The binder covered a surface of a Ralstonia discoidin domain-containing protein made up of a short helix and its adjoining loop, several strands bearing charged side chains, and a largely nonpolar C-terminal tail.

Target sequence: VTASSTYSDNAPARATDGVSSNAWVASGYAPQWIEVDLGAAVPLKKVRMLVSQNPAGQTTHVVTGGMSPAPTGVLQTVSRNTVDGQWLEVSLDTAVSVRYIRITTTGSPSWVSWHELEFYRPAVLPALT

Starting minibinder, 78 residues: GPPSPFPRHSFIRAELESEEEKEELFRQVGLSEEEFARAVYEEIGRFVRVEGNSLIISFDSEEQYRRFLRMLREYAAR

Computed backbone of the complex, before any changes:
Amino acid sequence: VTASSTYSDNAPARATDGVSSNAWVASGYAPQWIEVDLGAAVPLKKVRMLVSQNPAGQTTHVVTGGMSPAPTGVLQTVSRNTVDGQWLEVSLDTAVSVRYIRITTTGSPSWVSWHELEFYRPAVLPALT
Amino acid sequence: GPPSPFPRHSFIRAELESEEEKEELFRQVGLSEEEFARAVYEEIGRFVRVEGNSLIISFDSEEQYRRFLRMLREYAAR
């Protein structure tokens, strides 16, 4: 996991370690990004993002994916009022094969941070056939 | 220091989101929910996580996911 910046020991890997009480923290306000390599091309259906933020307020996040680092293919943009501890979900109508996923925050009242990022494949039942 | 015990922190997940999905999967594989959870643990060493109505399985690799699917296909073929 890589990021645009890191404040102190709040390393990017904290956003993906399964521990919701810690976080990756960037070195400042938007724009900032975090990027995850899934290790292989995976059909991605959903991303869940556990907001780390103080103060609460309007945020804008652009989720991109692709087969190479710094992917530019926009999957979805989320813009809304958010608070610390809130889960945001990006659900795609059709799964997209990606290896790299980047979440770029373009607006926030807070230094940019994520407690947890979760990535989901398509439904299991169709894969059985 | 040494890297995390999960170097890539794989967060690839599969989810059964609804009662309808769970019921149909369990019918196809011939397992109860408890038997399904045990089978997953025995095959890949992962616990099935419950969140609301969802069952969630996390995978460390594409290989682990393929083993999971193979297991399901084998049960379904019985």

All structures and binding effects here were computed, and none was measured. Each mutant was made from the running best, initially this design, and compared with it.

## Mutant 1

The changes p.Glu15Asn/p.Glu21Ile/p.Glu51Gln/p.Leu69Ala were expected to hurt. No reliable complex emerged. Binder Glu15 and Glu51 had formed salt bridges with target Lys46 and Arg48, which neutral amides cannot reproduce, although no single change could be blamed.

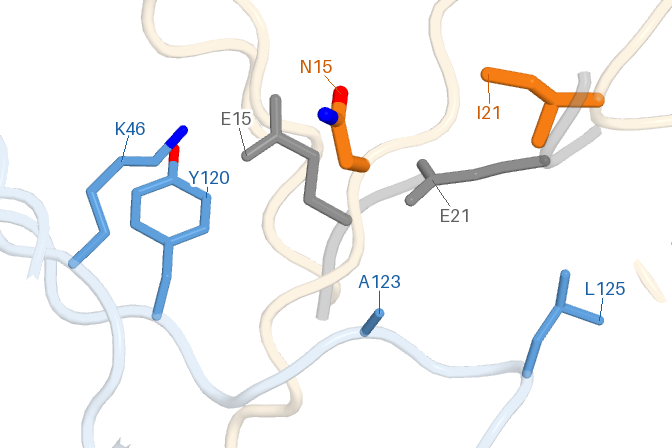
The changes p.Glu15Asn/p.Glu21Ile, laid onto the earlier pose, with old side chains gray, new ones orange, and target Lys46, Tyr120, Ala123 and Leu125 blue. In every panel, a dashed line is a polar contact in that particular model; the text follows the consensus of the predictions, so the two can differ.

## Mutant 2

The set p.His9Asn/p.Glu24Arg/p.Ile56Arg/p.Glu62Trp was computed to be unfavorable. The binder's placement became uncertain, perhaps because its Glu62 salt bridge to target Arg121 was removed, or because a charge replaced its Ile56 against target Tyr120.

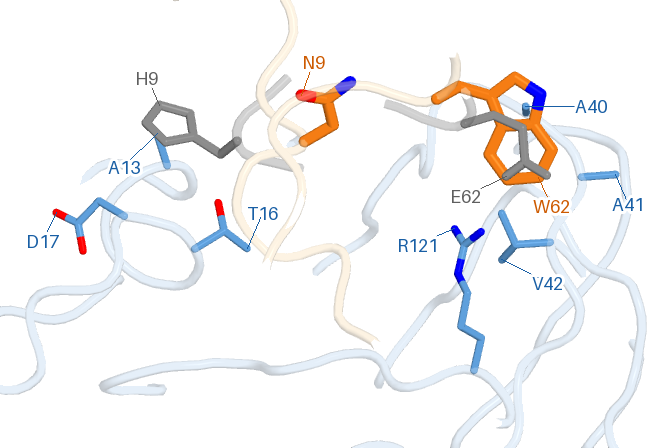
The changes p.Glu62Trp/p.His9Asn with target Thr16, Asp17 and Arg121.

## Mutant 3

Together, p.Phe11Asn/p.Gln28Arg/p.Ser54Arg were predicted to be neutral, and were not kept. Binder Arg28 settled against target Leu125, while position 11 loosened from target Thr16. Binder Arg54 hydrogen-bonded to target Tyr120 but approached the target's positive Lys46 and Arg48, so gains and costs may have cancelled.

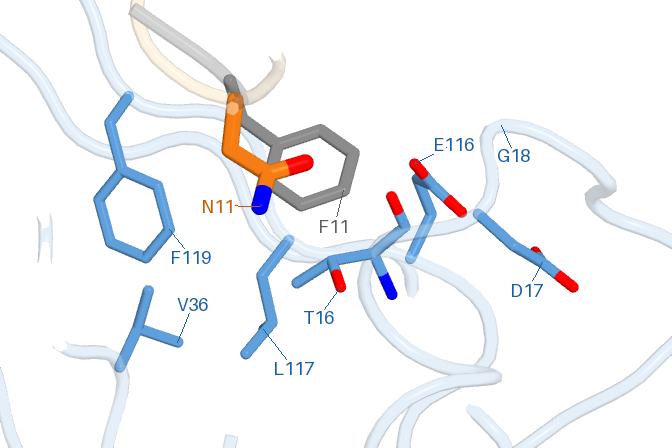
The change p.Phe11Asn with target Thr16, Val36 and Phe119.

## Mutant 4

The combination p.Ile56Arg/p.Tyr65Phe/p.Arg73Tyr was expected to hurt. It gave no dependable pose to interpret. Arginine again replaced the binder's nonpolar Ile56, and the third helix lost Arg73, which had hydrogen-bonded to the backbone of target Ala127.

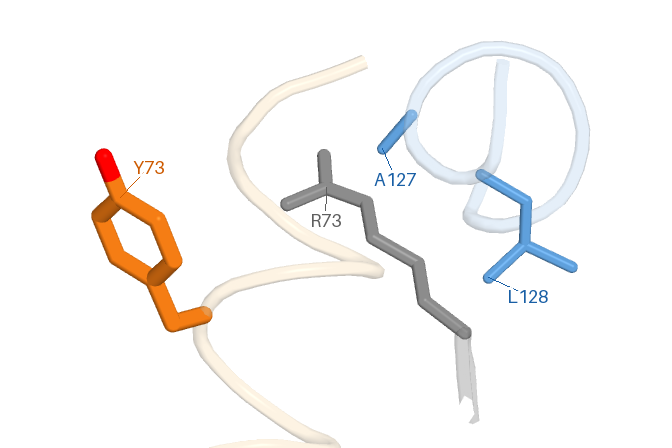
The change p.Arg73Tyr, laid onto the earlier pose, with target Ala127 and Leu128.

## Mutant 5

For p.Glu15Phe/p.Leu16Phe/p.Ile56Tyr, the computed effect was unfavorable. The binding mode was unresolved. Binder residues 15 and 56 had both leaned on target Tyr120, where two added rings may have caused crowding.

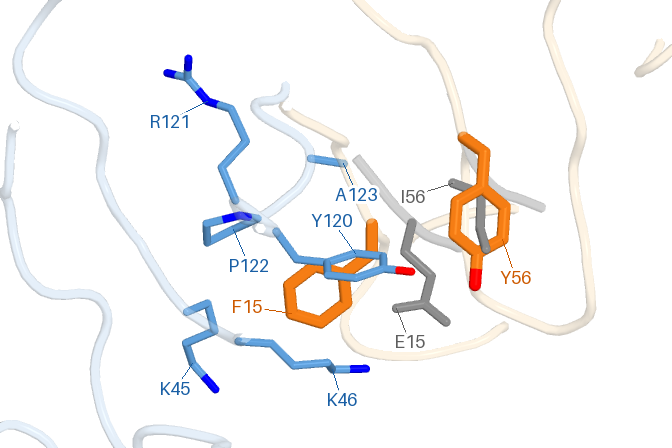
The changes p.Glu15Phe/p.Ile56Tyr with target Lys46 and Tyr120.

## Mutant 6

The changes p.His9Met/p.Ile12Leu/p.Glu21Met/p.Leu69Phe were computed to be unfavorable. The binder could not be placed with confidence. Its Ile12 had rested on target Val42 and Arg121, and its Leu69 on target Ala127; altered branching or extra bulk might have spoiled either fit.

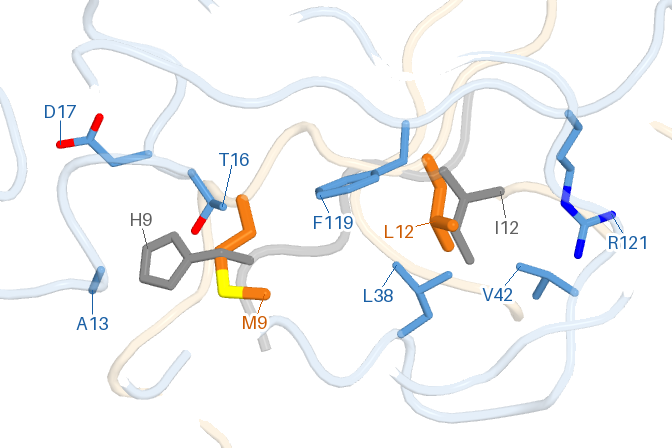
The changes p.Ile12Leu/p.His9Met with target Thr16, Asp17, Val42 and Arg121.

## Mutant 7

Introducing p.Glu17Ser/p.Leu25Ile/p.Leu69Tyr was expected to hurt. No convincing arrangement was found. Serine could not maintain the salt bridge from binder position 17 to target Lys46, and the other changes reshaped helical positions that had met the target's tail.

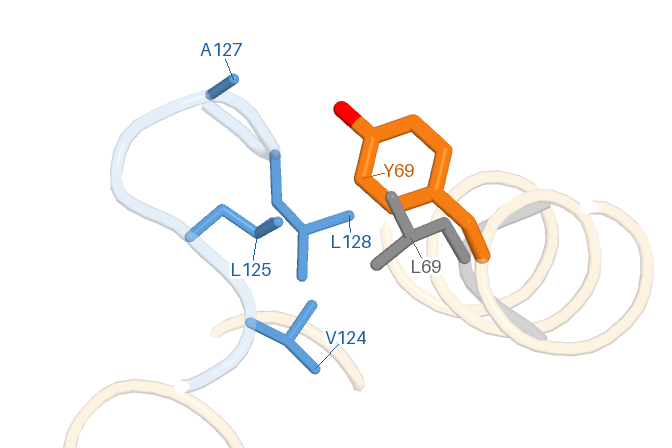
The change p.Leu69Tyr with target Val124, Leu125, Ala127 and Leu128.

## Mutant 8

The set p.Phe6Tyr/p.Gln28Arg/p.Ser54Arg/p.Tyr65Asp was computed to be strongly favorable, and became the running best. Binder Arg54 reached target Glu89 in a salt bridge, despite nearby positive charges, where serine had made no lasting contact. Binder Asp65 took over from Glu62 as the ionic partner of target Arg121. The binder's Arg28 only grazed the tail, and its Tyr6 had no consistent partner.

The new charge pairs plausibly contributed, but both arginines had appeared in the neutral mutant 3, so the accompanying changes apparently mattered.

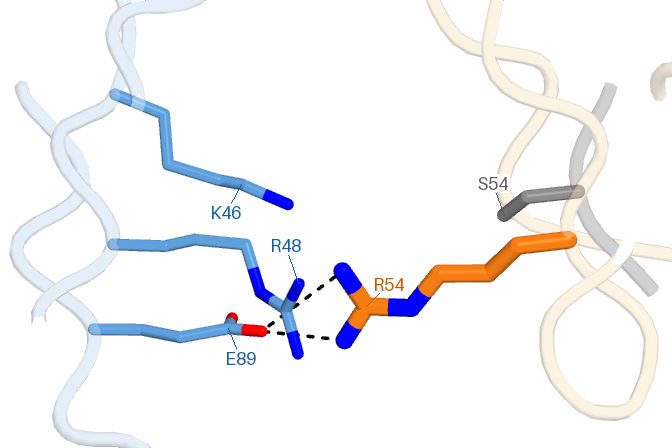
The change p.Ser54Arg with target Lys46, Arg48 and Glu89.

## Mutant 9

Together, p.Glu17Gln/p.Arg28His/p.Leu69Phe/p.Leu72Ile were expected to hurt badly. The pose became unreliable. Possible causes included neutralizing binder Glu17, the partner of target Lys46, and reshaping the leucines that had lain against target Ala127 and Leu128.

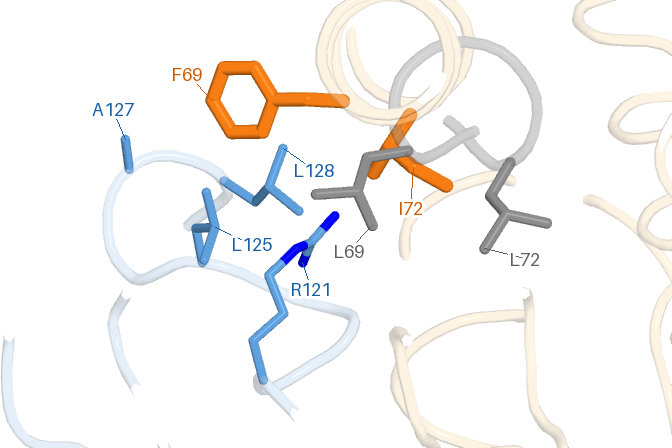
The changes p.Leu69Phe/p.Leu72Ile with target Leu125, Ala127 and Leu128.

## Mutant 10

The computed effect of p.Ile12Leu/p.Glu24Pro/p.Arg49Ala was strongly unfavorable. No trustworthy complex remained. Binder Ile12 had nestled among target Val42, Phe119, Tyr120 and Arg121, and binder Arg49 had paired with target Glu118. Proline may also have distorted the binder's first helix.

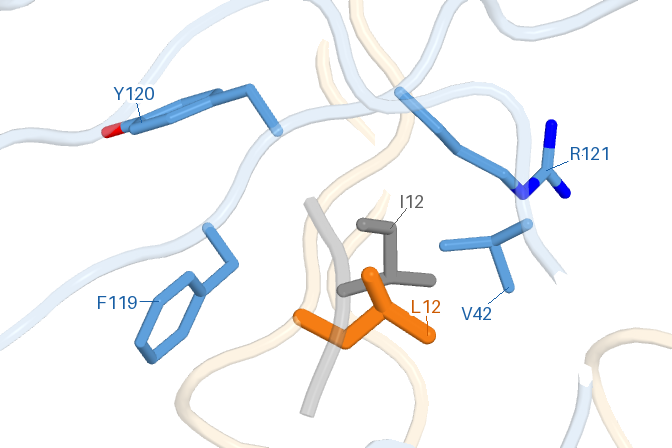
The change p.Ile12Leu with target Val42, Phe119, Tyr120 and Arg121.

## Mutant 11

The changes p.Arg13His/p.Ala14Val/p.Asp65Tyr were expected to help, and were carried forward. Binder His13 preserved the backbone hydrogen bonds to target Phe119 and Arg121 and added packing against Phe119. Binder Val14, a branched residue well suited to strands, extended its position's reach to target Val124. Restoring binder Tyr65 gave up a salt bridge to target Arg121, suggesting that this pair was dispensable here.

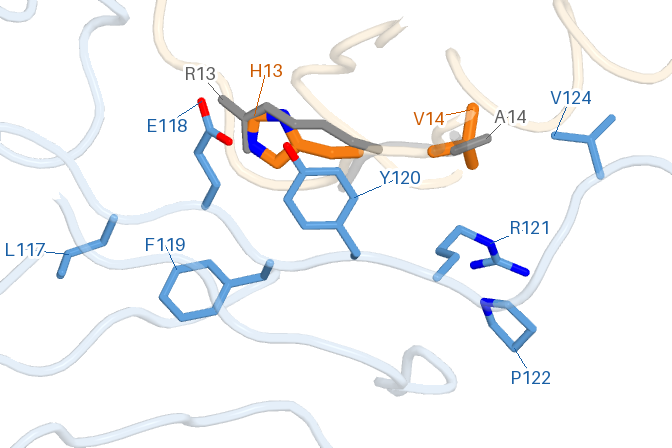
The changes p.Arg13His/p.Ala14Val with target Phe119, Tyr120, Arg121 and Val124.

## Mutant 12

The combination p.Phe11Asn/p.Leu16Tyr/p.Leu69Val was computed to make little difference, so the running best stood. Binder Tyr16 and Asn11 gained hydrogen bonds to the backbones of target Val124 and Phe119, respectively, and binder residue 69 switched from target Ala127 to Val124. The binder's N-terminal loop lost contacts with target Thr16, Asp17 and Val19, possibly offsetting these gains.

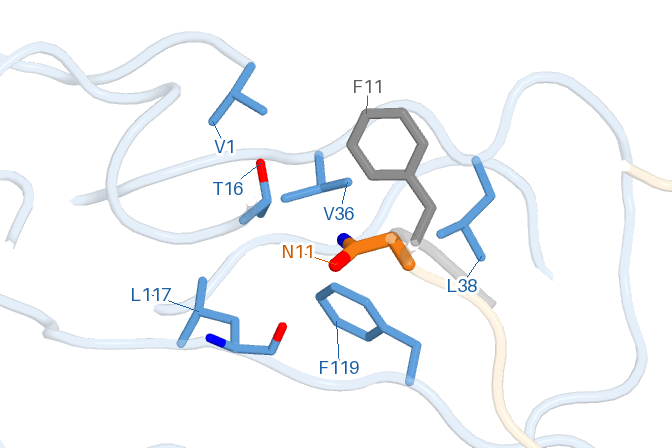
The change p.Phe11Asn with target Thr16, Val36 and Phe119.

## Mutant 13

The set p.Glu15Ala/p.Leu16Tyr/p.Asn53Asp was computed to be favorable, and became the running best. Binder Leu16 had lacked a stable contact, whereas Tyr16 lay across target Ala123, Val124 and Leu125 and hydrogen-bonded to the Val124 backbone. The pose shifted, and binder Arg28 gained a hydrogen bond to the backbone of target Pro126.

Binder residue 15 still touched target Tyr120 but surrendered its salt bridge to Lys46, and binder Asp53 found no steady partner. Closer engagement of the tail may have outweighed the lost bridge.

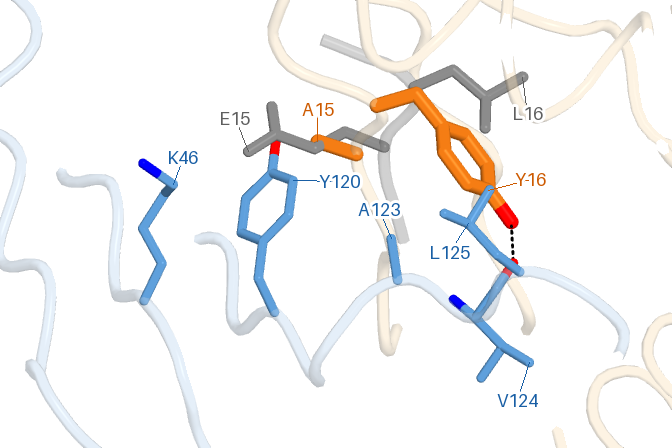
The changes p.Glu15Ala/p.Leu16Tyr with target Lys46, Tyr120, Val124 and Leu125.

## Mutant 14

Introducing p.His13Arg/p.Ala15Phe/p.Arg28Phe was expected to hurt severely. Binder Phe28 still lay on the tail but could not hydrogen-bond to target Pro126. Binder Arg13 kept its backbone pairing yet lost packing against target Phe119. Binder Phe15 added contact with target Lys46, while the binder's Leu25 and Ala76 slipped off the tail. A looser hold there was one plausible cause.

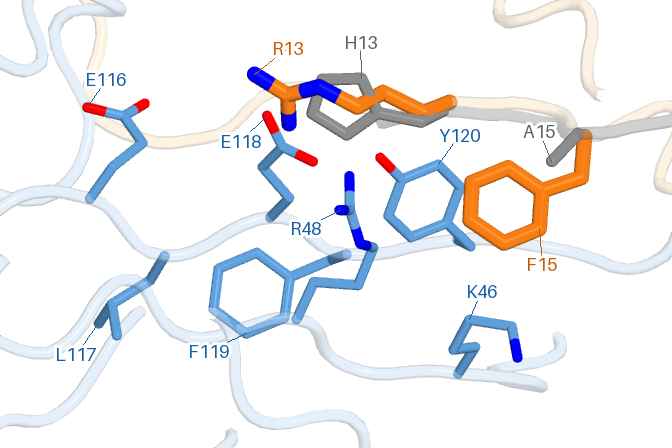
The changes p.His13Arg/p.Ala15Phe with target Lys46, Glu118, Phe119 and Tyr120.

## Mutant 15

The changes p.Tyr16Phe/p.Glu24Ala/p.Arg28Ile were computed to be highly unfavorable. Lacking the hydroxyl, binder Phe16 made no hydrogen bond to target Val124. Binder Ile28 merely brushed the tail, without arginine's bond to target Pro126. Binder residue 24 was marginal before and after, so the lost backbone bonds and surrounding packing seemed the likelier explanation.

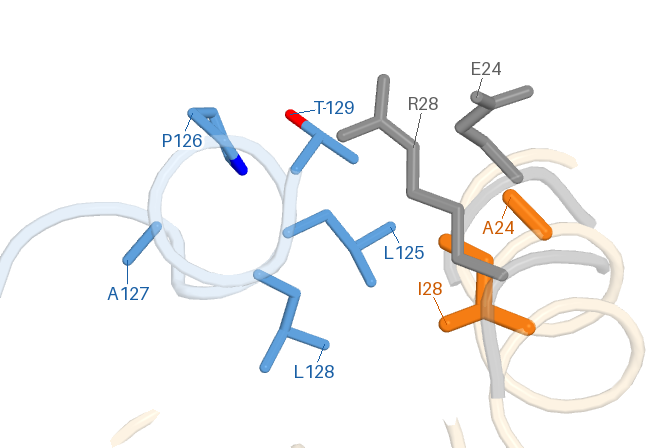
The changes p.Arg28Ile/p.Glu24Ala with target Leu125, Pro126 and Leu128.

## Mutant 16

Together, p.Ser10Ala/p.Val14Gly/p.Glu17Lys were expected to hurt greatly. The complex could not be modelled reliably. Glycine removed a binder side chain that had met target Arg121 and Ala123, and may have loosened the strand. Binder Lys17 reversed the charge facing target Lys46, potentially turning attraction into repulsion.

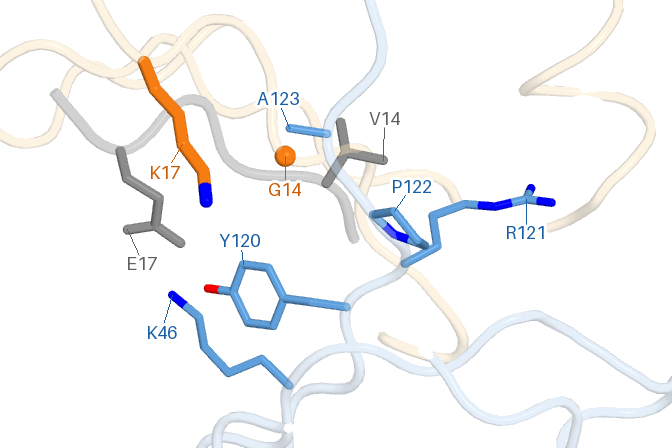
The changes p.Val14Gly/p.Glu17Lys with target Lys46, Arg121 and Ala123.

## The final design and the target's preferences

Mutant 13 was the best design overall and was predicted to be far better than the start. It carried p.Phe6Tyr/p.Arg13His/p.Ala14Val/p.Glu15Ala/p.Leu16Tyr/p.Gln28Arg/p.Asn53Asp/p.Ser54Arg.

Final sequence: GPPSPYPRHSFIHVAYESEEEKEELFRRVGLSEEEFARAVYEEIGRFVRVEGDRLIISFDSEEQYRRFLRMLREYAAR

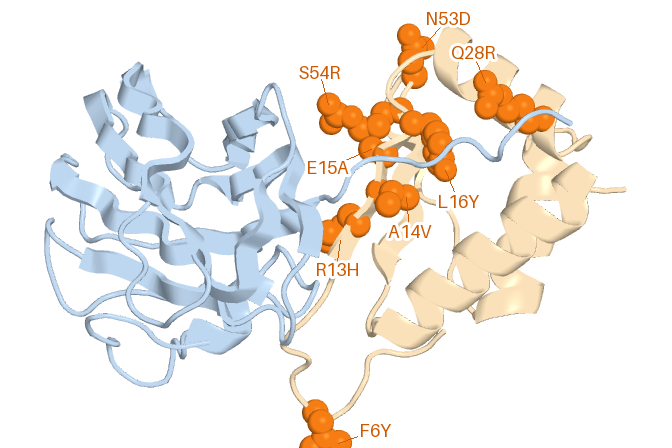
The final complex, with the target pale blue, the binder pale orange, and side chains that differ from the start as orange spheres.

Because changes always came in groups, preferences at single positions remained inferences. The predictions favored a binder strand paired with the backbone of target Phe119 and Arg121, carrying branched Ile12 and Val14, histidine at 13 and a small residue at 15. Against the tail, they favored side chains that could both pack and donate a hydrogen bond to exposed backbone, as binder Tyr16 and Arg28 did, supported by aliphatic residues at 25, 69 and 72. Nearby, binder Ile56 covered target Tyr120, while binder Glu17, Arg49, Glu51, Arg54 and Glu62 complemented target Lys46, Glu118, Arg48, Glu89 and Arg121, respectively.

The predictions disfavored binders that lost the acid at 17, placed leucine at 12 or glycine at 14, carried phenylalanine at 15 or an aromatic ring at 69, put arginine or tyrosine at 56, or traded the hydrogen-bond donors at 16 and 28 for purely nonpolar side chains.